The target is eS17, a protein of the small ribosomal subunit in Archaea. Its binding site combines a helical surface with neighboring loops, and the binder is a 116-residue nanobody.

Target sequence: MGNIRTSFVKRLARELVETHQGVFTADFEENKKLVMEHSTVSTKHLRNKIAGYVTRIVRLEQTQQ

Starting nanobody: QVQLVESGGGLVQPRGSLRLSCAASGFTFSRYSMSWYRQAPGKEREMVSTILRDPDDTNYSDSVKGRFTISRDNAKNTVYLHMNSLKPEDTAVYYCNATLGRDIPWGQGTQVTVSS

The predicted pose of the binder on its target:
Amino acid sequence: MGNIRTSFVKRLARELVETHQGVFTADFEENKKLVMEHSTVSTKHLRNKIAGYVTRIVRLEQTQQ
Amino acid sequence: QVQLVESGGGLVQPRGSLRLSCAASGFTFSRYSMSWYRQAPGKEREMVSTILRDPDDTNYSDSVKGRFTISRDNAKNTVYLHMNSLKPEDTAVYYCNATLGRDIPWGQGTQVTVSS
Repeated sequence: MGNIRTSFVKRLARELVETHQGVFTADFEENKKLVMEHSTVSTKHLRNKIAGYVTRIVRLEQTQQ
Repeated sequence: QVQLVESGGGLVQPRGSLRLSCAASGFTFSRYSMSWYRQAPGKEREMVSTILRDPDDTNYSDSVKGRFTISRDNAKNTVYLHMNSLKPEDTAVYYCNATLGRDIPWGQGTQVTVSS
């Protein structure tokens, strides 16, 4: 995978959180593993970008409780 | 039952074109981003292209950018890969799957062979 737009990664991460309610955590390292387990994403670069944004989504949700 | 069926592969000359199709059933196709993958003999399966739920949101690997176009038709539960300017290194079995799907079985794939 080449250069990937931030908006593309953002939307993909939101889809992942929506389809996998309650799976992801506020811990980036844990989320890297969970993205691998719950997707067919095959490159470390894309996995890490998705996990970063997934972590931000979860942390925001926890602060807006 | 959940199923993905790839088709449209074949034997083609270099600089030729092919259109691959992937018909999905048994899940809500429009809710999932879809990806095409390929696997050549002795190599790992690699992601080629991804299309999000919004069909205007696409991404391509560097090896196919500018030559391949991914599209989807949610009314037909189908994702497509239009391949132009084919090269011998594009020879592989091509598969589709939901990018963020869990437990969606891989299809049999469709063979694309570009003569050298």

All structures and binding outcomes here are model predictions, so experiments might show otherwise. Numbering runs sequentially along each chain, without an antibody scheme.

At the outset, the binder's CDR1 and CDR2 loops meet the target helix carrying Phe8, Arg11, Leu12 and Glu15. CDR3 touches both that helix and the target loop around Thr40, which the binder's framework also contacts. Every substitution is in the binder, and each variant is compared with the current lead, initially the starting nanobody.

## Variant 1: T99Q, G101E, I104G

Is the CDR3 combination T99Q, G101E and I104G an upgrade over the current lead for binding?

Result: No, it is a predicted downgrade, and the starting design stays. Binder Thr99 rests against target Leu12 and pairs backbone to backbone with target Thr40. Gln99 still hydrogen-bonds to Thr40 but loses that pairing and the Leu12 contact. Binder Glu101 only grazes the target, and position 104 makes no lasting contact before or after. Position 99 is the likely cause, though this variant does not isolate it.

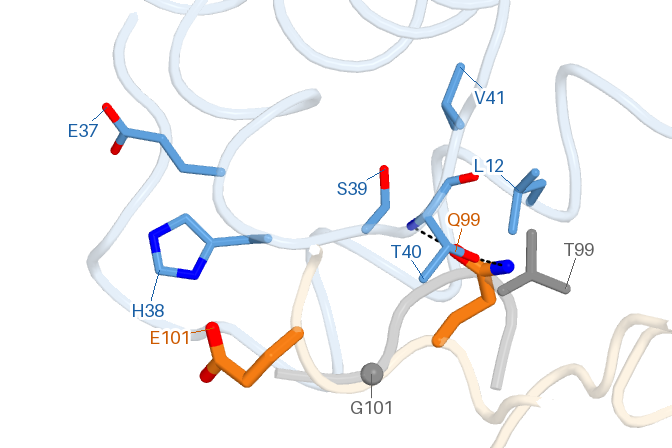
T99Q and G101E near target Leu12, His38 and Thr40, with old side chains in gray, new ones in orange and target residues in blue. The close-ups each come from a single predicted structure, whose polar contacts are dashed; the text follows the consensus of the predictions, so the two can differ.

## Variant 2: L100I

Would L100I, in CDR3, likely compromise the binder's hold on the target?

Result: Unlikely; the hold is predicted to tighten, and this becomes the current lead. Ile100 keeps leucine's contacts with target Leu12, Glu15 and Leu16 and adds Thr19. Binder Met47 also gains contact with target Leu46. Moving the branch of this hydrophobic side chain may improve its fit against the helix.

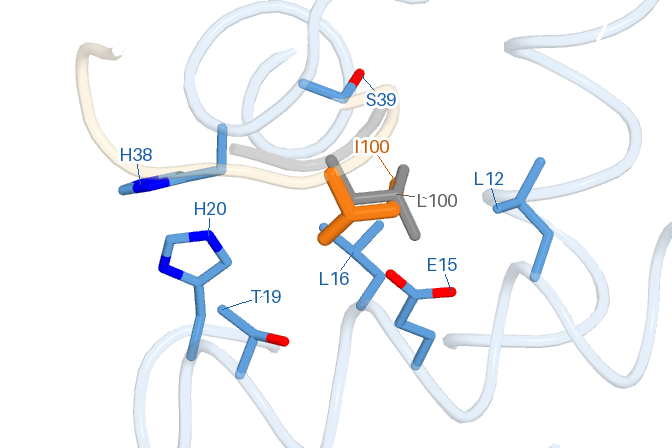
L100I beside target Leu12, Glu15, Leu16 and Thr19.

## Variant 3: T58Y

Is T58Y, in CDR2, predicted to strengthen or weaken binding?

Result: Neither; predicted binding stays about the same, and the substitution is not kept. The backbone hydrogen bond between binder Thr58 and target Arg5 disappears, as does the contact of binder Asn59 with target Ile4. Tyr58 merely brushes target Phe8, so its ring apparently finds little to do.

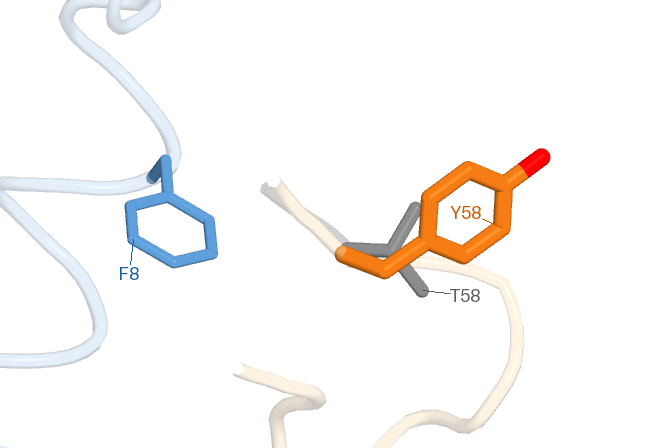
T58Y near target Phe8.

## Variant 4: I100R

Does I100R upgrade binding over the current lead?

Result: No, it is a computed downgrade, so Ile100 stays. Arg100 touches target Glu15 and Thr19 and gains a backbone hydrogen bond with His20, but leaves Leu12 and Leu16. A charged side chain is probably a poor partner for those leucines.

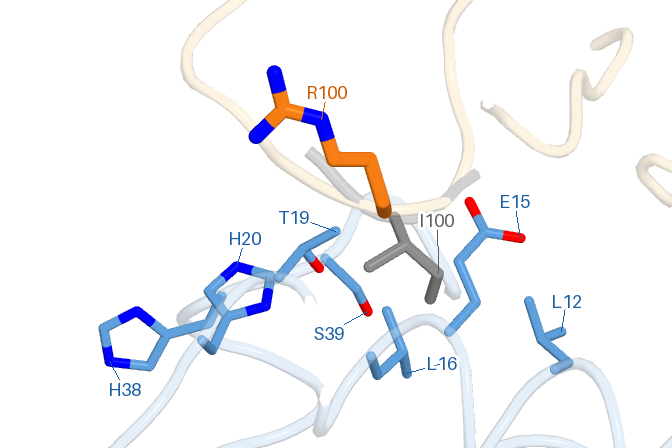
I100R with target Leu12, Glu15, Leu16, Thr19 and His20.

## Variant 5: T99K, I100L, G101E

Would T99K, I100L and G101E together likely compromise the hold?

Result: Yes, a severe loss is predicted, and the current lead stands. The variant cannot be placed reliably on the target, so its contacts are unknown. Lysine puts a charge where binder Thr99 meets target Leu12, a plausible problem, but the three effects cannot be separated.

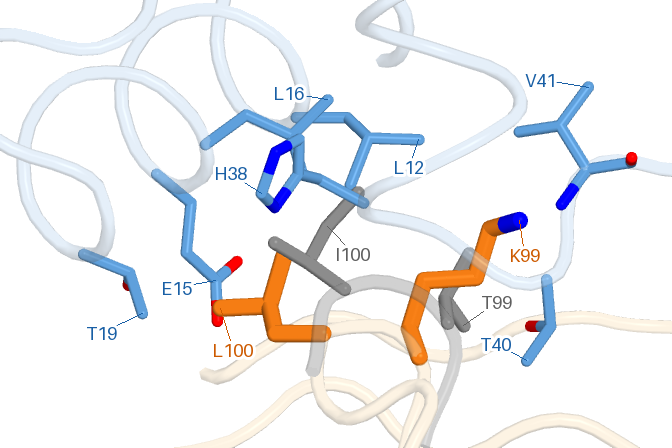
I100L and T99K with target Leu12, Leu16, Thr40 and Val41.

## Variant 6: T99E

Is the T99E variant predicted to strengthen or weaken binding?

Result: It is predicted to weaken it greatly and is dropped. No dependable bound arrangement emerges. Glutamate may be costly to pull out of water beside target Leu12, and may upset the backbone pairing with target Thr40.

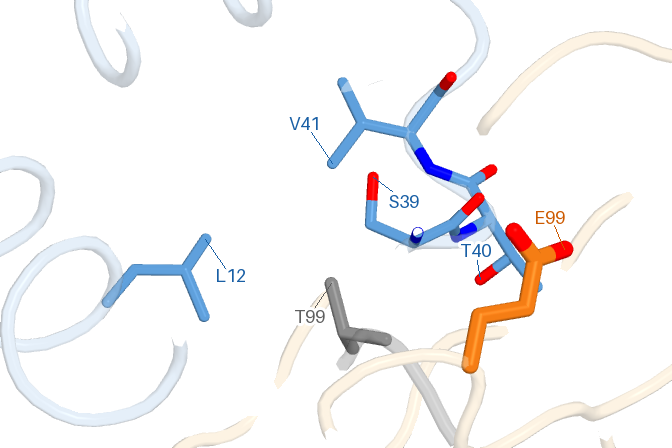
T99E laid onto the earlier design's pose, near target Leu12, Ser39, Thr40 and Val41.

## Variant 7: T99D

Is T99D, with its shorter side chain, an upgrade over the current lead?

Result: No, it is a large predicted downgrade, and Thr99 stays. The binder's placement is again uncertain. Aspartate is close to threonine in size, which suggests that charge or shape matters beside target Leu12 and Thr40, beyond length alone.

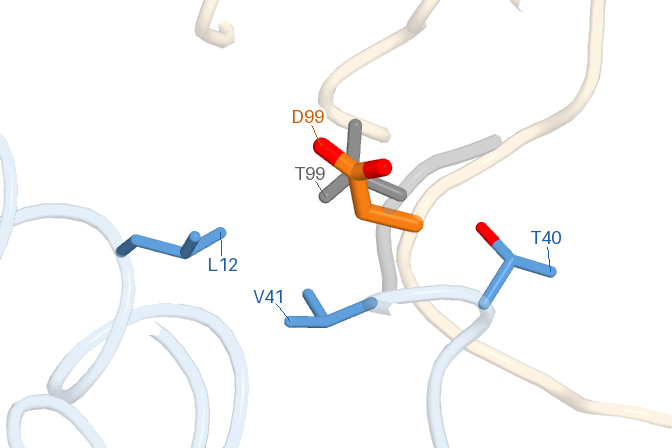
T99D beside target Leu12, Thr40 and Val41.

## Variant 8: T99Q

Would the uncharged substitution T99Q, on its own, likely compromise the hold?

Result: Yes, the modelled hold is far weaker, and the variant is set aside. It has no convincing bound position, so charge cannot be the whole explanation. Threonine branches at its beta carbon, which favors an extended backbone and may support pairing with target Thr40. Glutamine, glutamate, aspartate and lysine all lack that branch. Why glutamine allows a defined complex in variant 1, with different neighbors, is unclear.

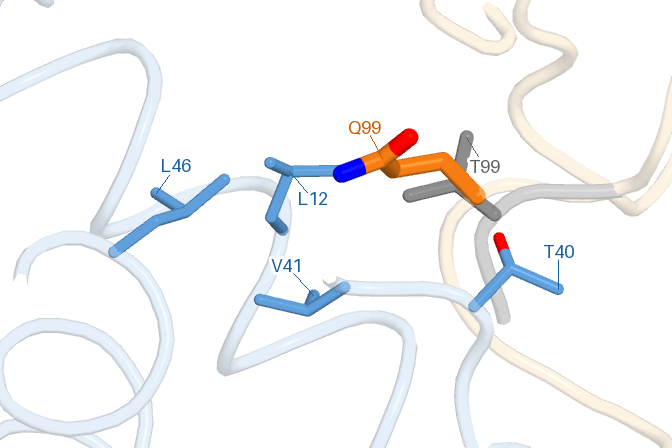
T99Q with target Leu12, Thr40, Val41 and Leu46.

## Variant 9: I100Y

Is I100Y expected to strengthen or weaken binding?

Result: It is expected to weaken it, and the current lead is unchanged. Tyr100 retains isoleucine's partners, reaches target His20 and Ser39, and hydrogen-bonds to target Glu15. However, binder Ser33 loses its backbone hydrogen bond with Glu15, while binder Met47 loses one with target Ser42 and its contact with Leu46. The ring may win local contacts by shifting the rest of the interface.

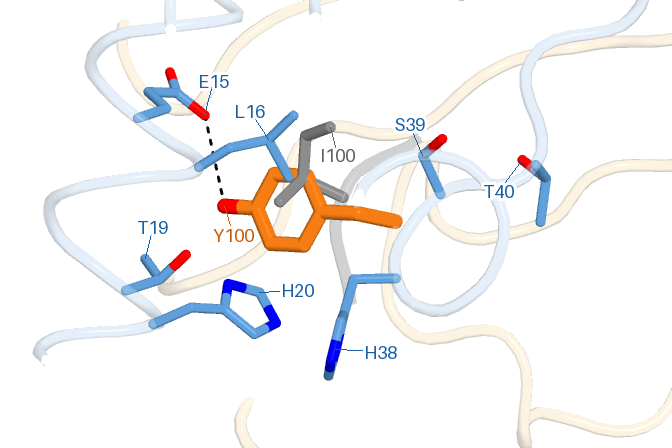
I100Y among target Glu15, Leu16, Thr19, His20 and Ser39.

## Variant 10: Y32T, L52D, N59Y

Is Y32T in CDR1, with L52D and N59Y in CDR2, an upgrade for binding?

Result: No, it is a predicted downgrade, and none is kept. Binder Leu52 lies against target Phe8, Arg11 and Leu12. Asp52 forms a salt bridge with Arg11, but gives up Leu12 and sits near the like charge of target Glu15. Binder Tyr59 keeps Phe8 while losing target Met1 and Ile4, and position 32 remains marginal. Lost nonpolar contact and repulsion plausibly outweigh the new attraction, though no single substitution can be blamed.

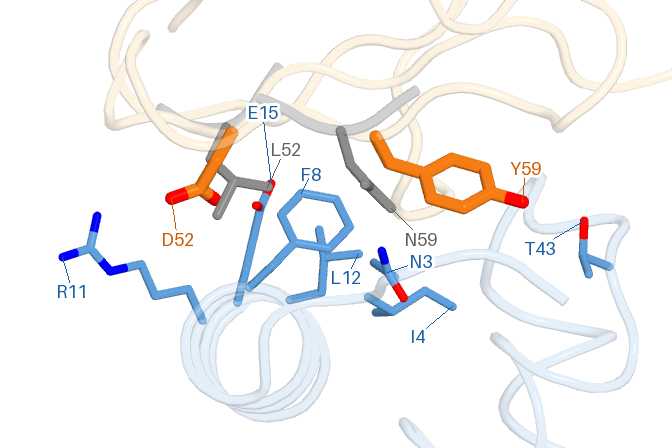
L52D and N59Y with target Ile4, Phe8, Arg11, Leu12 and Glu15.

## Variant 11: G101E

Would G101E alone likely compromise the binder's hold?

Result: Unlikely; the computed hold tightens, and Glu101 joins Ile100 in the current lead. Like glycine, glutamate only skims the target, near His20 and His38, so its own contacts explain little. Binder Ile100 gains a backbone hydrogen bond with target His20, hinting that CDR3 settles differently. The same substitution appears in variants 1 and 5, a reminder that a losing combination can contain a useful change.

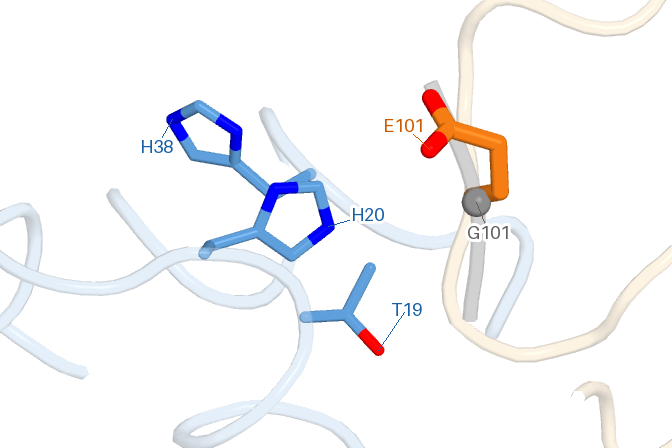
G101E near target Thr19, His20 and His38.

## Variant 12: I100W

Is the I100W variant predicted to strengthen or weaken binding?

Result: It is predicted to weaken it sharply, so Ile100 remains. Trp100 keeps target Leu12 and Leu16 but trades Glu15 and Thr19 for Val35, Ser39, Val41 and Ile50. Binder Thr99 loses contact with Leu12, and binder Met47 no longer rests against target Ser42. As with tyrosine, a bulky ring seems to fit at the expense of other contacts.

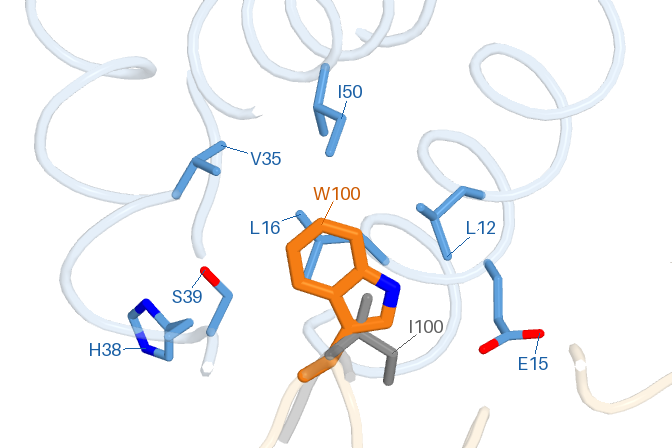
I100W among target Leu12, Leu16, Val35, Ser39 and Ile50.

## Variant 13: S33P, T99K, I100L

Are S33P, T99K and I100L together an upgrade over the current lead?

Result: No, they are a steep predicted downgrade and are discarded. With no trustworthy complex, the cause is uncertain. Proline lacks the hydroxyl and backbone NH of binder Ser33, which hydrogen-bonds to target Glu15 from CDR1, and lysine again replaces the sensitive binder Thr99.

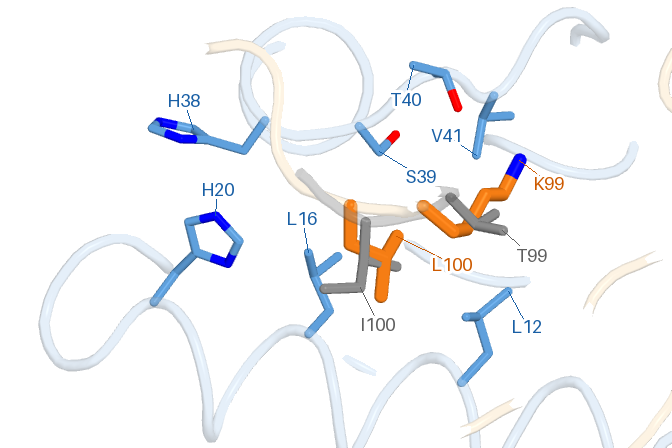
I100L and T99K near target Leu12, Leu16, His20 and Thr40.

## Variant 14: T99D, I100L, E101G

Would T99D, I100L and E101G likely compromise the hold?

Result: Yes, the predicted hold suffers badly, and the current lead stays. No reliable contacts can be read. Binder positions 100 and 101 return to their starting residues, but T99D, already very damaging alone in variant 7, may be enough to explain the loss.

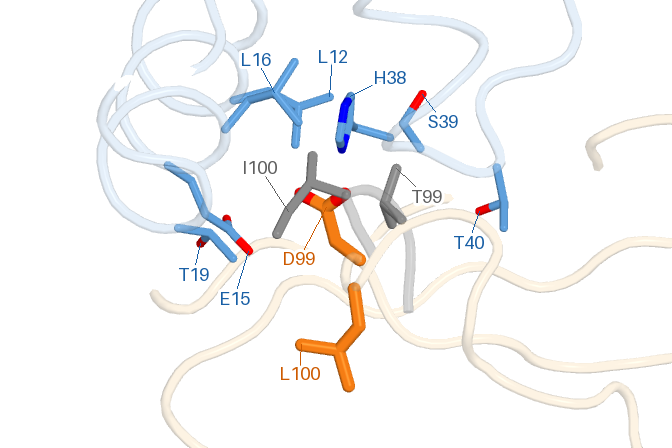
I100L and T99D laid onto the earlier design's pose, near target Leu12, Glu15, Leu16 and Thr40.

## Variant 15: T58D

Is T58D predicted to strengthen or weaken binding?

Result: It is predicted to strengthen it, and Asp58 is carried forward. Binder Thr58 by now only brushes target Arg5 and Phe8, whereas Asp58 makes a backbone hydrogen bond with Arg5. Binder Arg53 and Pro55 gain backbone hydrogen bonds with target Arg11, although the salt bridges from binder Arg53 to target Glu15 and from binder Asp57 to Arg11 are lost. Extra negative charge may suit these target arginines and help CDR2 reseat.

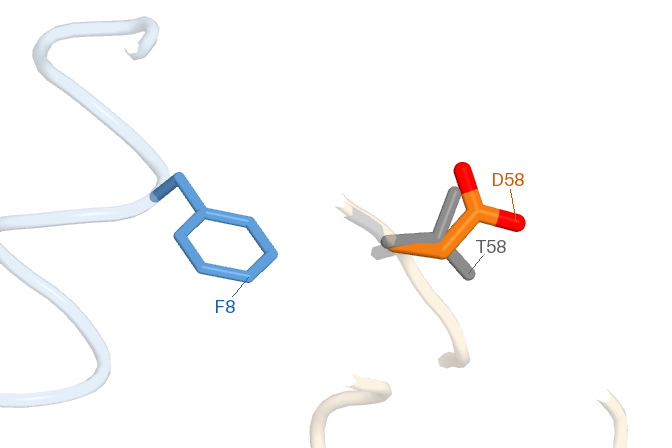
T58D near target Phe8.

## Variant 16: D56S, T99I, I100L

Is the combination of D56S, T99I and I100L an upgrade for binding?

Result: Yes, it is a predicted upgrade, and all three enter the current lead. Ile99 preserves the backbone pairing with target Thr40 and leans on Val41 instead of Leu12, though some other CDR3 contacts with Thr40 disappear. Leu100 keeps the contacts of Ile100, position 56 in CDR2 stays clear of the target, and binder Arg53 regains its salt bridge with target Glu15. Isoleucine is beta-branched like threonine, which fits the shape argument for position 99, but the credit belongs to the group.

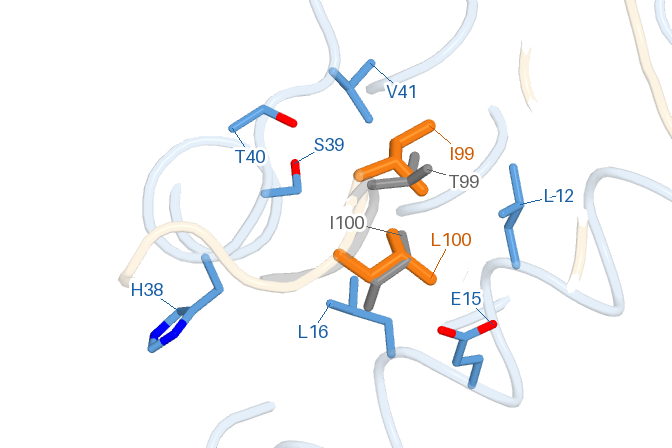
I100L and T99I with target Leu12, Glu15, Leu16, Thr40 and Val41.

## Variant 17: D57K

Would D57K, in CDR2, likely compromise the hold?

Result: Yes, a large loss is predicted, and Asp57 stays. That binder residue forms a salt bridge with target Arg5 and touches Phe8. The lysine variant finds no well-defined placement, probably because reversing the charge turns attraction into repulsion.

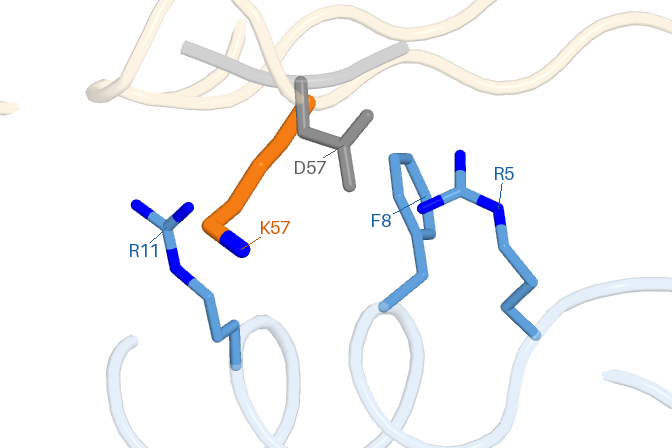
D57K laid onto the earlier design's pose, near target Arg5, Phe8 and Arg11.

## What this target wants

The best design overall is variant 16, predicted to bind far better than the start and with a confidently modelled interface. It carries D56S, T58D, T99I and G101E, with position 100 back to leucine.

Final nanobody: QVQLVESGGGLVQPRGSLRLSCAASGFTFSRYSMSWYRQAPGKEREMVSTILRDPSDDNYSDSVKGRFTISRDNAKNTVYLHMNSLKPEDTAVYYCNAILERDIPWGQGTQVTVSS

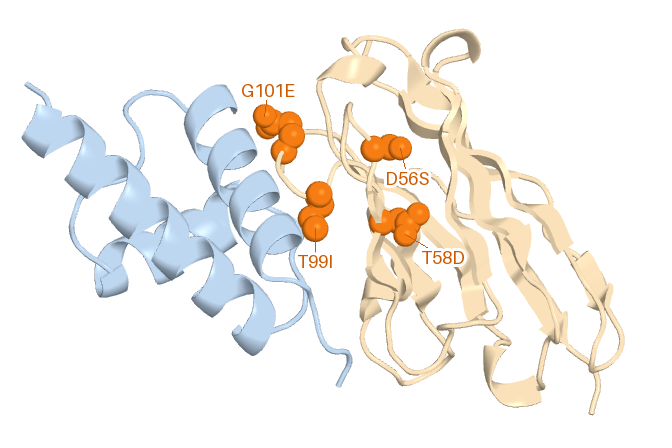
The whole final complex, with the target in pale blue, the binder in pale orange and side chains that differ from the start as orange spheres.

In CDR3, the predictions favor an uncharged, beta-branched residue at position 99, threonine or isoleucine, with its backbone paired to target Thr40. Position 100 does best with leucine or isoleucine against target Leu12 and Leu16. Glutamate is favored over glycine at 101, perhaps indirectly.

In CDR2, they favor aspartates at 57 and 58 near target Arg5, and appear to prefer nonpolar Leu52 against target Phe8 and Leu12. Binder Ser33 and Arg53 engage target Glu15, while framework Tyr37, Met47 and Trp106 meet the target loop around Thr40, though none of these supporting residues is tested alone.

The predictions argue against charged or long polar side chains at 99, arginine or large rings at 100, and a positive charge at 57. They reward side chains that fit while preserving the surrounding interface, even over larger ones that touch more of the target.